Replacements in a nanobody designed against cerato-platanin

The target was cerato-platanin from Boletus, possibly just one domain of it: MKLLGIAAALSLVTPTVPLYTVLYDTFYDGTQISLSSVACSTGQYGLITQGYNIFGDLPSYPFIGGAPLVEGWNSPYCGTCWNITYTNPQGSTFFVIFTAINTGNQGGFTISFAGMDTLTNGNALRLDGMISASATQISERTCATAAG

The starting nanobody, numbered sequentially along its chain, was: QVQLVESGGGVVQTGDSLMLSCTVSGHTVSELLVGWFRQTPRKQREFVAAIFRLVDVTIYGNSVKGRFTVSRDNAKNMVYLRMNSLKPEDTAVYFCAVEPGESPHFRQPESYDYWGQGTQVTVSS

Every structure and binding effect described here was predicted by computation, not measured.

Trial 1 made V57T+S103D in the starting design, which served as the baseline. In CDR2, Val57 lay against the target's Asp29, Tyr61 and Pro62, while Ser103 in CDR3 only grazed its Thr118. The pair ranked far lower, with no reliable placement on the target. Threonine keeps valine's shape, so its hydroxyl may have suited those rings poorly, though the added charge could equally have mattered.

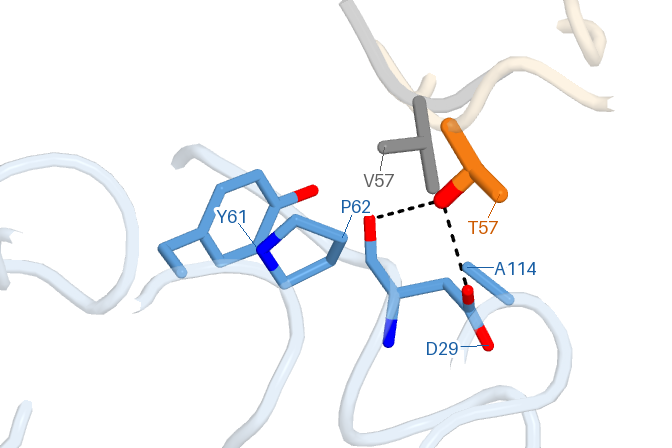
V57T beside Asp29, Tyr61 and Pro62, with the old side chain gray, the new one orange and target residues blue. Each close-up shows one of several predicted models, with close polar atoms joined by dashes; some don't hold up in repeat predictions, and the text doesn't count them.

Trial 2, R53G+R107Y, replaced two arginines. Arg53 in CDR2 formed a salt bridge with the target's Asp117 and hydrogen-bonded to its Gly122 backbone; Arg107 in CDR3 bonded to its backbone at Ala146 and Ala147. The calculation strongly disfavored the variant and could not position it confidently. Glycine has no side chain to pair with aspartate, and tyrosine probably could not reproduce arginine's bonds.

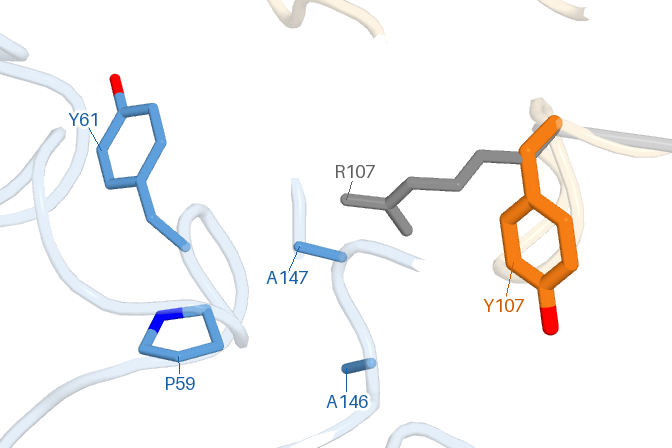
R107Y near target Ala146 and Ala147, overlaid on the earlier pose.

In trial 3, L54P+E102Q, Leu54 of CDR2 had rested on the target's Phe113 and Leu125, and Glu102 of CDR3 on its Thr118 and like-charged Asp117. This ranked far below the baseline, and its pose was uncertain. Glutamine should have eased the repulsion, but proline may have distorted CDR2 and uncovered a hydrophobic patch.

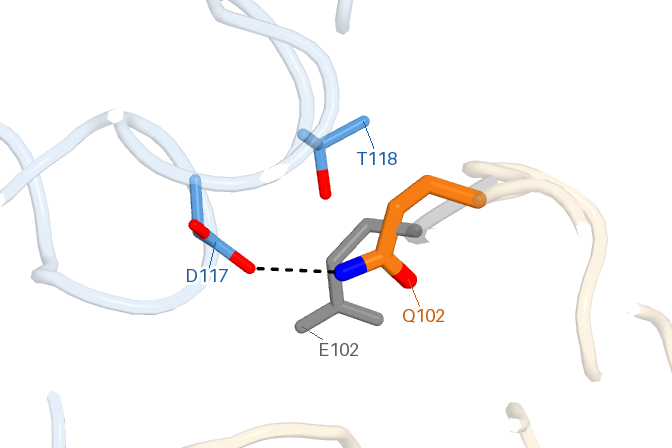
E102Q beside target Asp117 and Thr118.

Trial 4 combined H105Y+R107V in CDR3, where His105 touched the target's Phe95 and Arg107 held the backbone near its C terminus. The variant was heavily disfavored, and no dependable complex emerged. Valine cannot make arginine's side-chain hydrogen bonds, a plausible cost, but the two effects could not be separated.

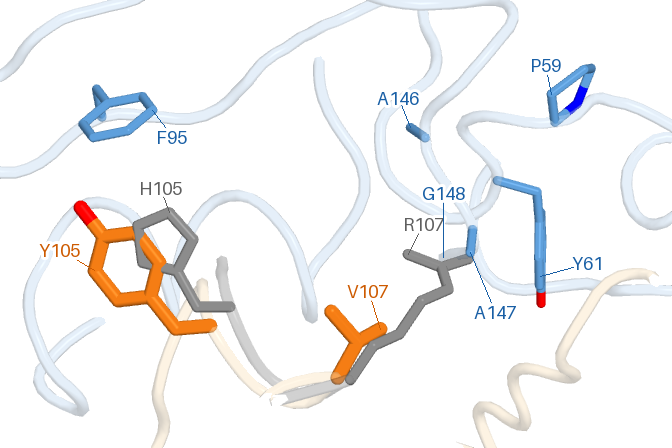
H105Y+R107V with target Phe95, Ala146, Ala147 and Gly148.

Trial 5, L54Q+T58G, altered the leucine on the target's Phe113 and Leu125, and a CDR2 threonine that brushed its Tyr61. It ranked much lower, without a trustworthy pose. An amide is a poor partner for nonpolar side chains, and glycine may also have loosened the loop.

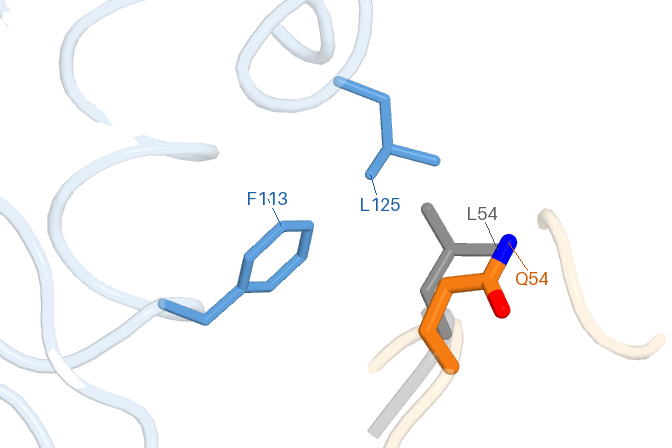
L54Q near target Phe113 and Leu125, overlaid on the earlier pose.

Trial 6 made F52Y+I59T in CDR2. Phe52 sat against the target's Pro62, Phe63 and Ala114, and Ile59 against its Tyr61 and Pro62. The calculation disfavored this by a wide margin and left the placement unresolved. Both replacements brought hydroxyls to a largely nonpolar surface, perhaps without partners to compensate for lost water.

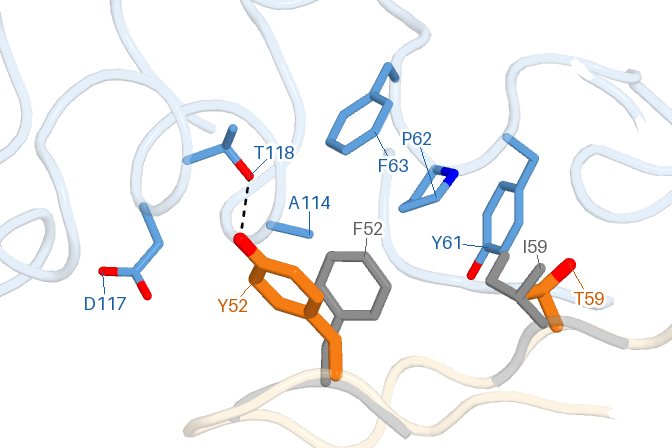
F52Y+I59T with target Tyr61, Pro62, Phe63 and Ala114.

Trial 7, L54I+V57P, changed the residue covering the target's Phe113 and Leu125 and the one beside its Asp29, Tyr61 and Pro62. Its rank fell sharply, and the pose was unreliable. Both sites stayed nonpolar, so shape probably mattered: isoleucine branches nearer the backbone than leucine, and proline restricts the backbone itself.

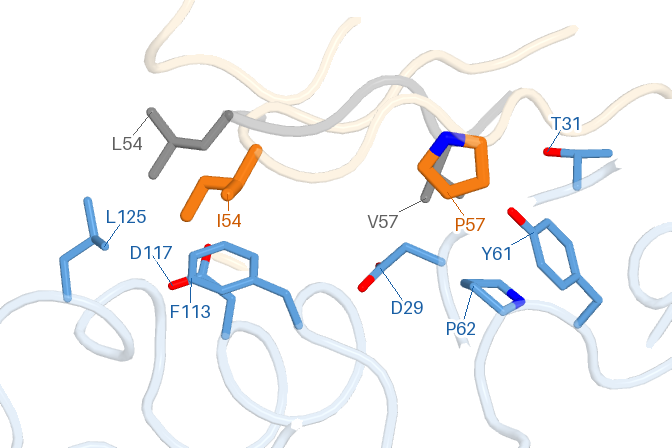
L54I+V57P with target Tyr61, Pro62, Phe113 and Leu125, overlaid on the earlier pose.

For trial 8, F52M+E102H, the old residues were the phenylalanine on the target's Pro62, Phe63 and Ala114 and the glutamate beside its Asp117. The variant ranked lower and could not be placed with confidence. Histidine removed the like charge, but flexible methionine may have been a poor substitute for a flat ring.

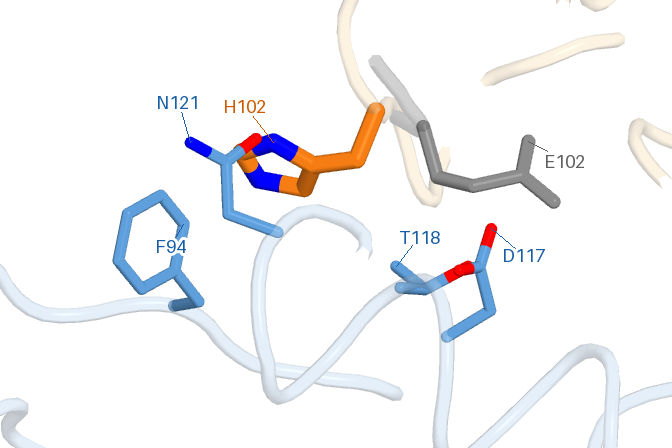
E102H near target Asp117, Thr118 and Asn121.

Trial 9, L54D+R107S, involved Leu54's contact with the target's Phe113 and Leu125 and Arg107's bonds to its backbone. The result was strongly disfavored, with no credible pose. Aspartate would have put a charge on a hydrophobic patch, and serine was probably too short to bond as arginine had.

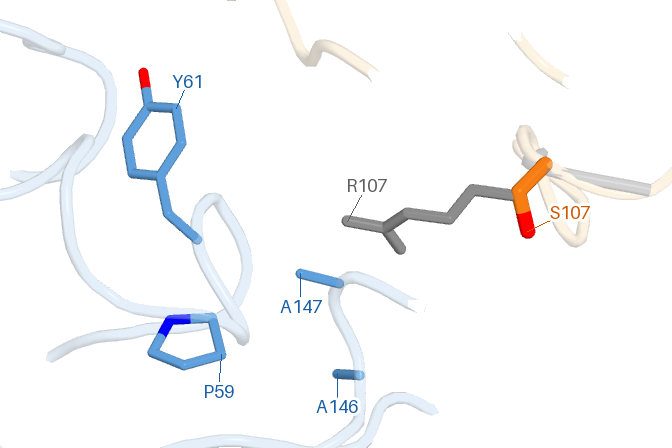
R107S near target Ala146 and Ala147, overlaid on the earlier pose.

Trial 10 made P104H+H105Y in CDR3. Pro104 lay on the target's Phe95 and Thr118, and His105 on Phe95 alone. The calculation favored the pair, which became the baseline. His104 gave up Thr118 but reached the target's Phe63, Phe95, Val96, Ile97 and Gly148, while Tyr105 touched Phe95 and Gly148. The larger rings probably covered the target's strand more fully, though neither could be credited alone. Tyrosine's acceptability here also pointed toward R107V as the liability in trial 4.

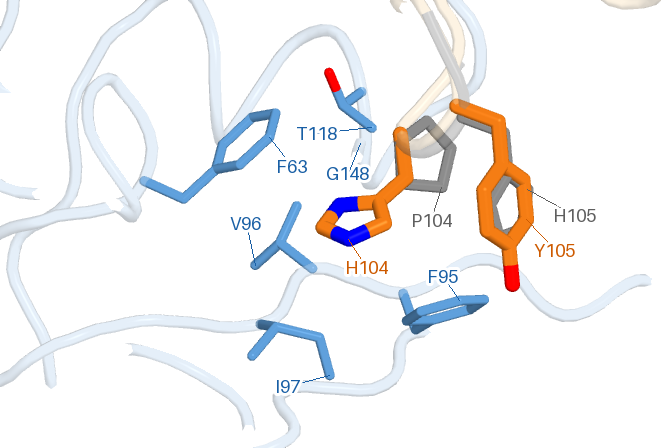
P104H+H105Y with target Phe63, Phe95, Val96, Ile97 and Gly148.

Trial 11, F52V+F106N, replaced two rings that both touched the target's Phe63, Phe52 from CDR2 and Phe106 from CDR3. It ranked far beneath the new baseline, and its position on the target was uncertain. Small valine and polar asparagine presumably could not sustain that aromatic cluster.

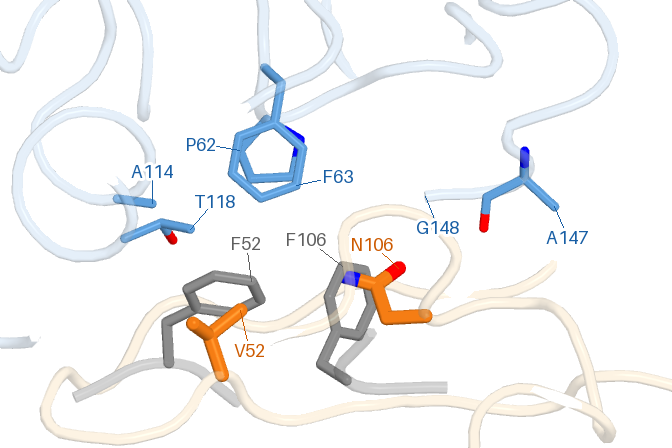
F52V+F106N with target Pro62, Phe63 and Ala114.

In trial 12, Y105F+Q108W, Tyr105 had lain on the target's Phe95 and Gly148, whereas Gln108, also in CDR3, had no persistent contact. The calculation disfavored the variant. Phe105 kept both neighbors, and Trp108 gained packing and a hydrogen bond to the target's Gly148 backbone, so the contacts did not explain the decline.

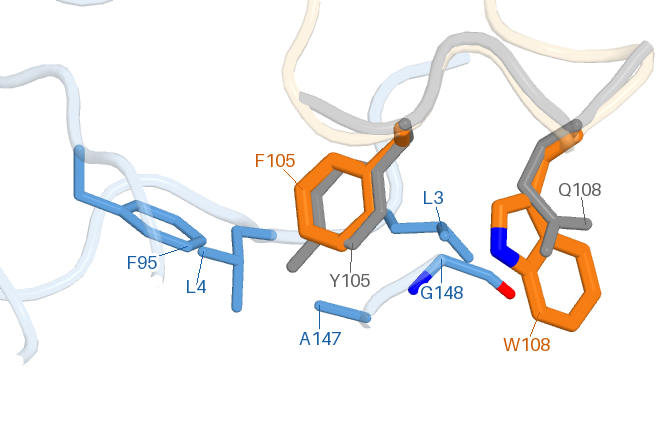
Y105F+Q108W with target Phe95, Ala147 and Gly148.

Trial 13, E102I+Y105H, replaced the glutamate against the target's Asp117 and Thr118 and returned the tyrosine on its Phe95 and Gly148 to histidine. This ranked higher and was carried forward. Ile102 kept both neighbors without the like charge, while His105 only skimmed Phe95. Relief of repulsion was the likelier explanation, although it was not isolated. Glutamine and histidine had also removed that charge, but alongside CDR2 replacements that may have masked any benefit.

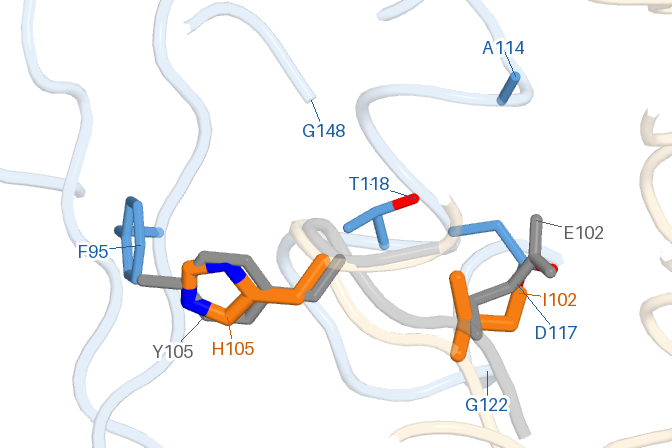
E102I+Y105H with target Phe95, Asp117 and Thr118.

Trial 14 made R53L+V57A. In this baseline Arg53 paired with the target's Asp117, and Val57 touched its Asp29, Tyr61, Pro62 and Ala114. The ranking dropped steeply, and no convincing pose remained. Leucine could not form the salt bridge, and alanine likely left valine's space underfilled.

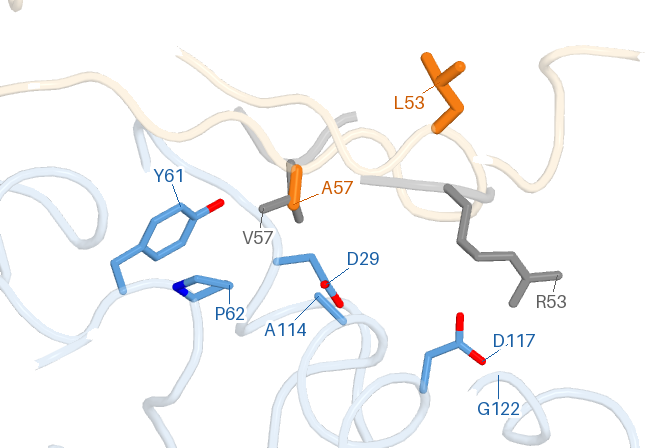
R53L+V57A with target Tyr61, Pro62 and Asp117, overlaid on the earlier pose.

Trial 15, F52T+R53S, changed adjacent residues, the ring on the target's Pro62, Phe63 and Ala114 and the arginine paired with its Asp117. The calculation strongly disfavored it and gave no reliable arrangement. Two short polar side chains probably replaced neither the packing nor the charge pairing.

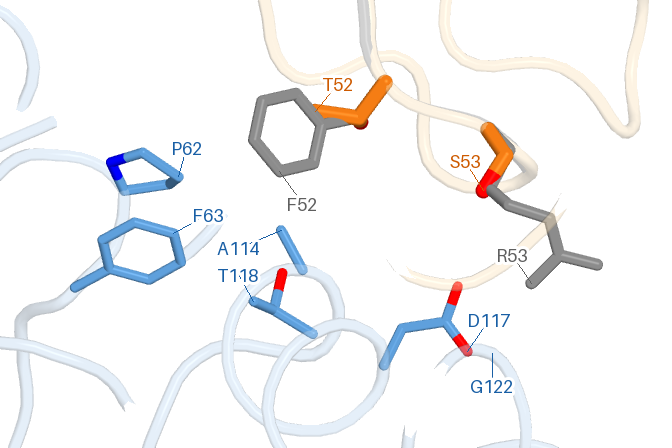
F52T+R53S with target Pro62, Phe63 and Asp117, overlaid on the earlier pose.

Trial 16, R53L+S103I, coupled replacement of the salt-bridging arginine with that of a serine in only glancing contact with the target's Thr118. It ranked far lower, its placement in doubt. Loss of the bridge to the target's Asp117 was common to every variant at position 53 and seemed the likelier cause, though isoleucine might also have disturbed CDR3.

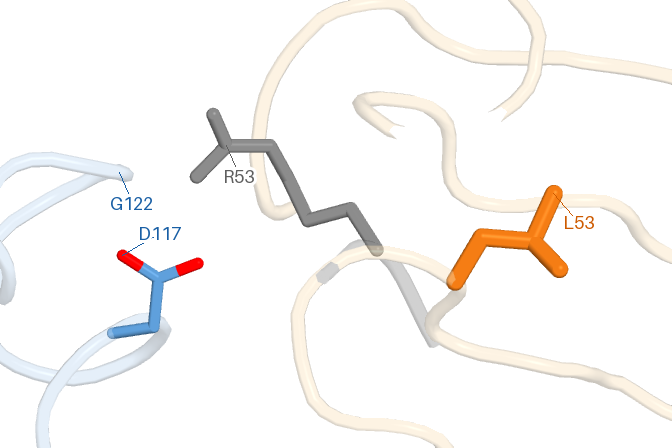
R53L near target Asp117 and Gly122, overlaid on the earlier pose.

Trial 17 made F52I+F106L, where Phe52 touched the target's Pro62, Phe63 and Ala114, and Phe106 its Phe63 and Gly148. The variant was markedly disfavored and lacked a well-defined pose. Both replacements were hydrophobic, suggesting that at least one site needed a ring's size or flatness as well.

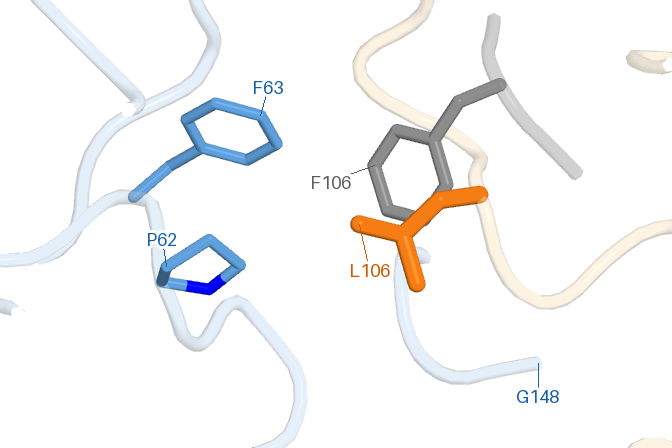
F106L with target Pro62, Phe63 and Gly148.

Trial 18 made E99A+H105Y in CDR3. Glu99 had no lasting target contact, and His105 just reached the target's Phe95. The pair ranked higher and became the baseline. Ala99 likewise made no steady contact, while Tyr105 lay against the target's Phe95 and Gly148. Elsewhere, Arg53 gained packing on the target's Asp117 and Gly122, and the Ile102 backbone bonded to its Asn121, although framework Lys65 lost a hydrogen bond to its Gly56 backbone. Tyrosine's broader contact may have helped, or alanine may have let the loop settle differently.

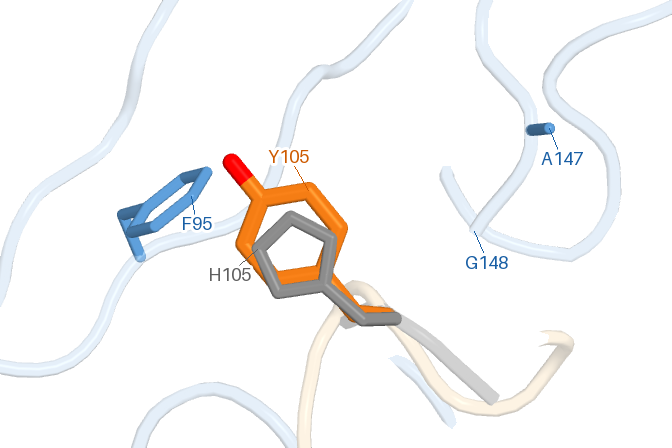
H105Y with target Phe95, Ala147 and Gly148.

That design was the best overall. Carrying E99A+E102I+P104H+H105Y, it ranked far above the start and had a confidently predicted interface: QVQLVESGGGVVQTGDSLMLSCTVSGHTVSELLVGWFRQTPRKQREFVAAIFRLVDVTIYGNSVKGRFTVSRDNAKNMVYLRMNSLKPEDTAVYFCAVAPGISHYFRQPESYDYWGQGTQVTVSS

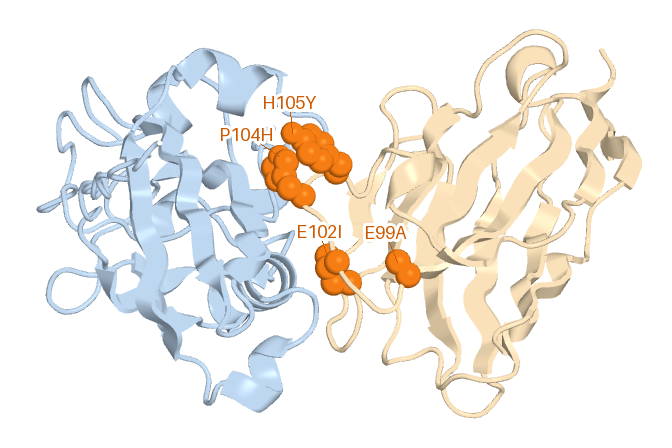
The final complex, target pale blue and binder pale orange, with side chains that differ from the start as orange spheres.

For this target, the predictions favored a closely fitted, mostly nonpolar CDR2: Phe52 on the target's Pro62, Phe63 and Ala114, Leu54 and Val55 at its Phe113, and Val57 and Ile59 along its Tyr61 and Pro62. Arg53 supplied a positive partner for the target's Asp117, and nonpolar Ile102 met that same aspartate without repulsion. In CDR3 the predictions favored rings: His104 on the target's Phe95 and Ile97, hydrogen-bonding to the latter's backbone, Tyr105 on its Phe95 and Gly148, and Phe106 on its Phe63. Arg107 was retained near the target's C terminus, finally packing on Gly148.

The predictions argued against polar groups, prolines or smaller side chains at the nonpolar CDR2 sites tested, against losing Arg53, Arg107 or either phenylalanine, and probably against an acid beside the target's Asp117. Even conservative CDR2 replacements appeared only in disfavored variants. Because all replacements came in pairs, each single-position preference remained an inference.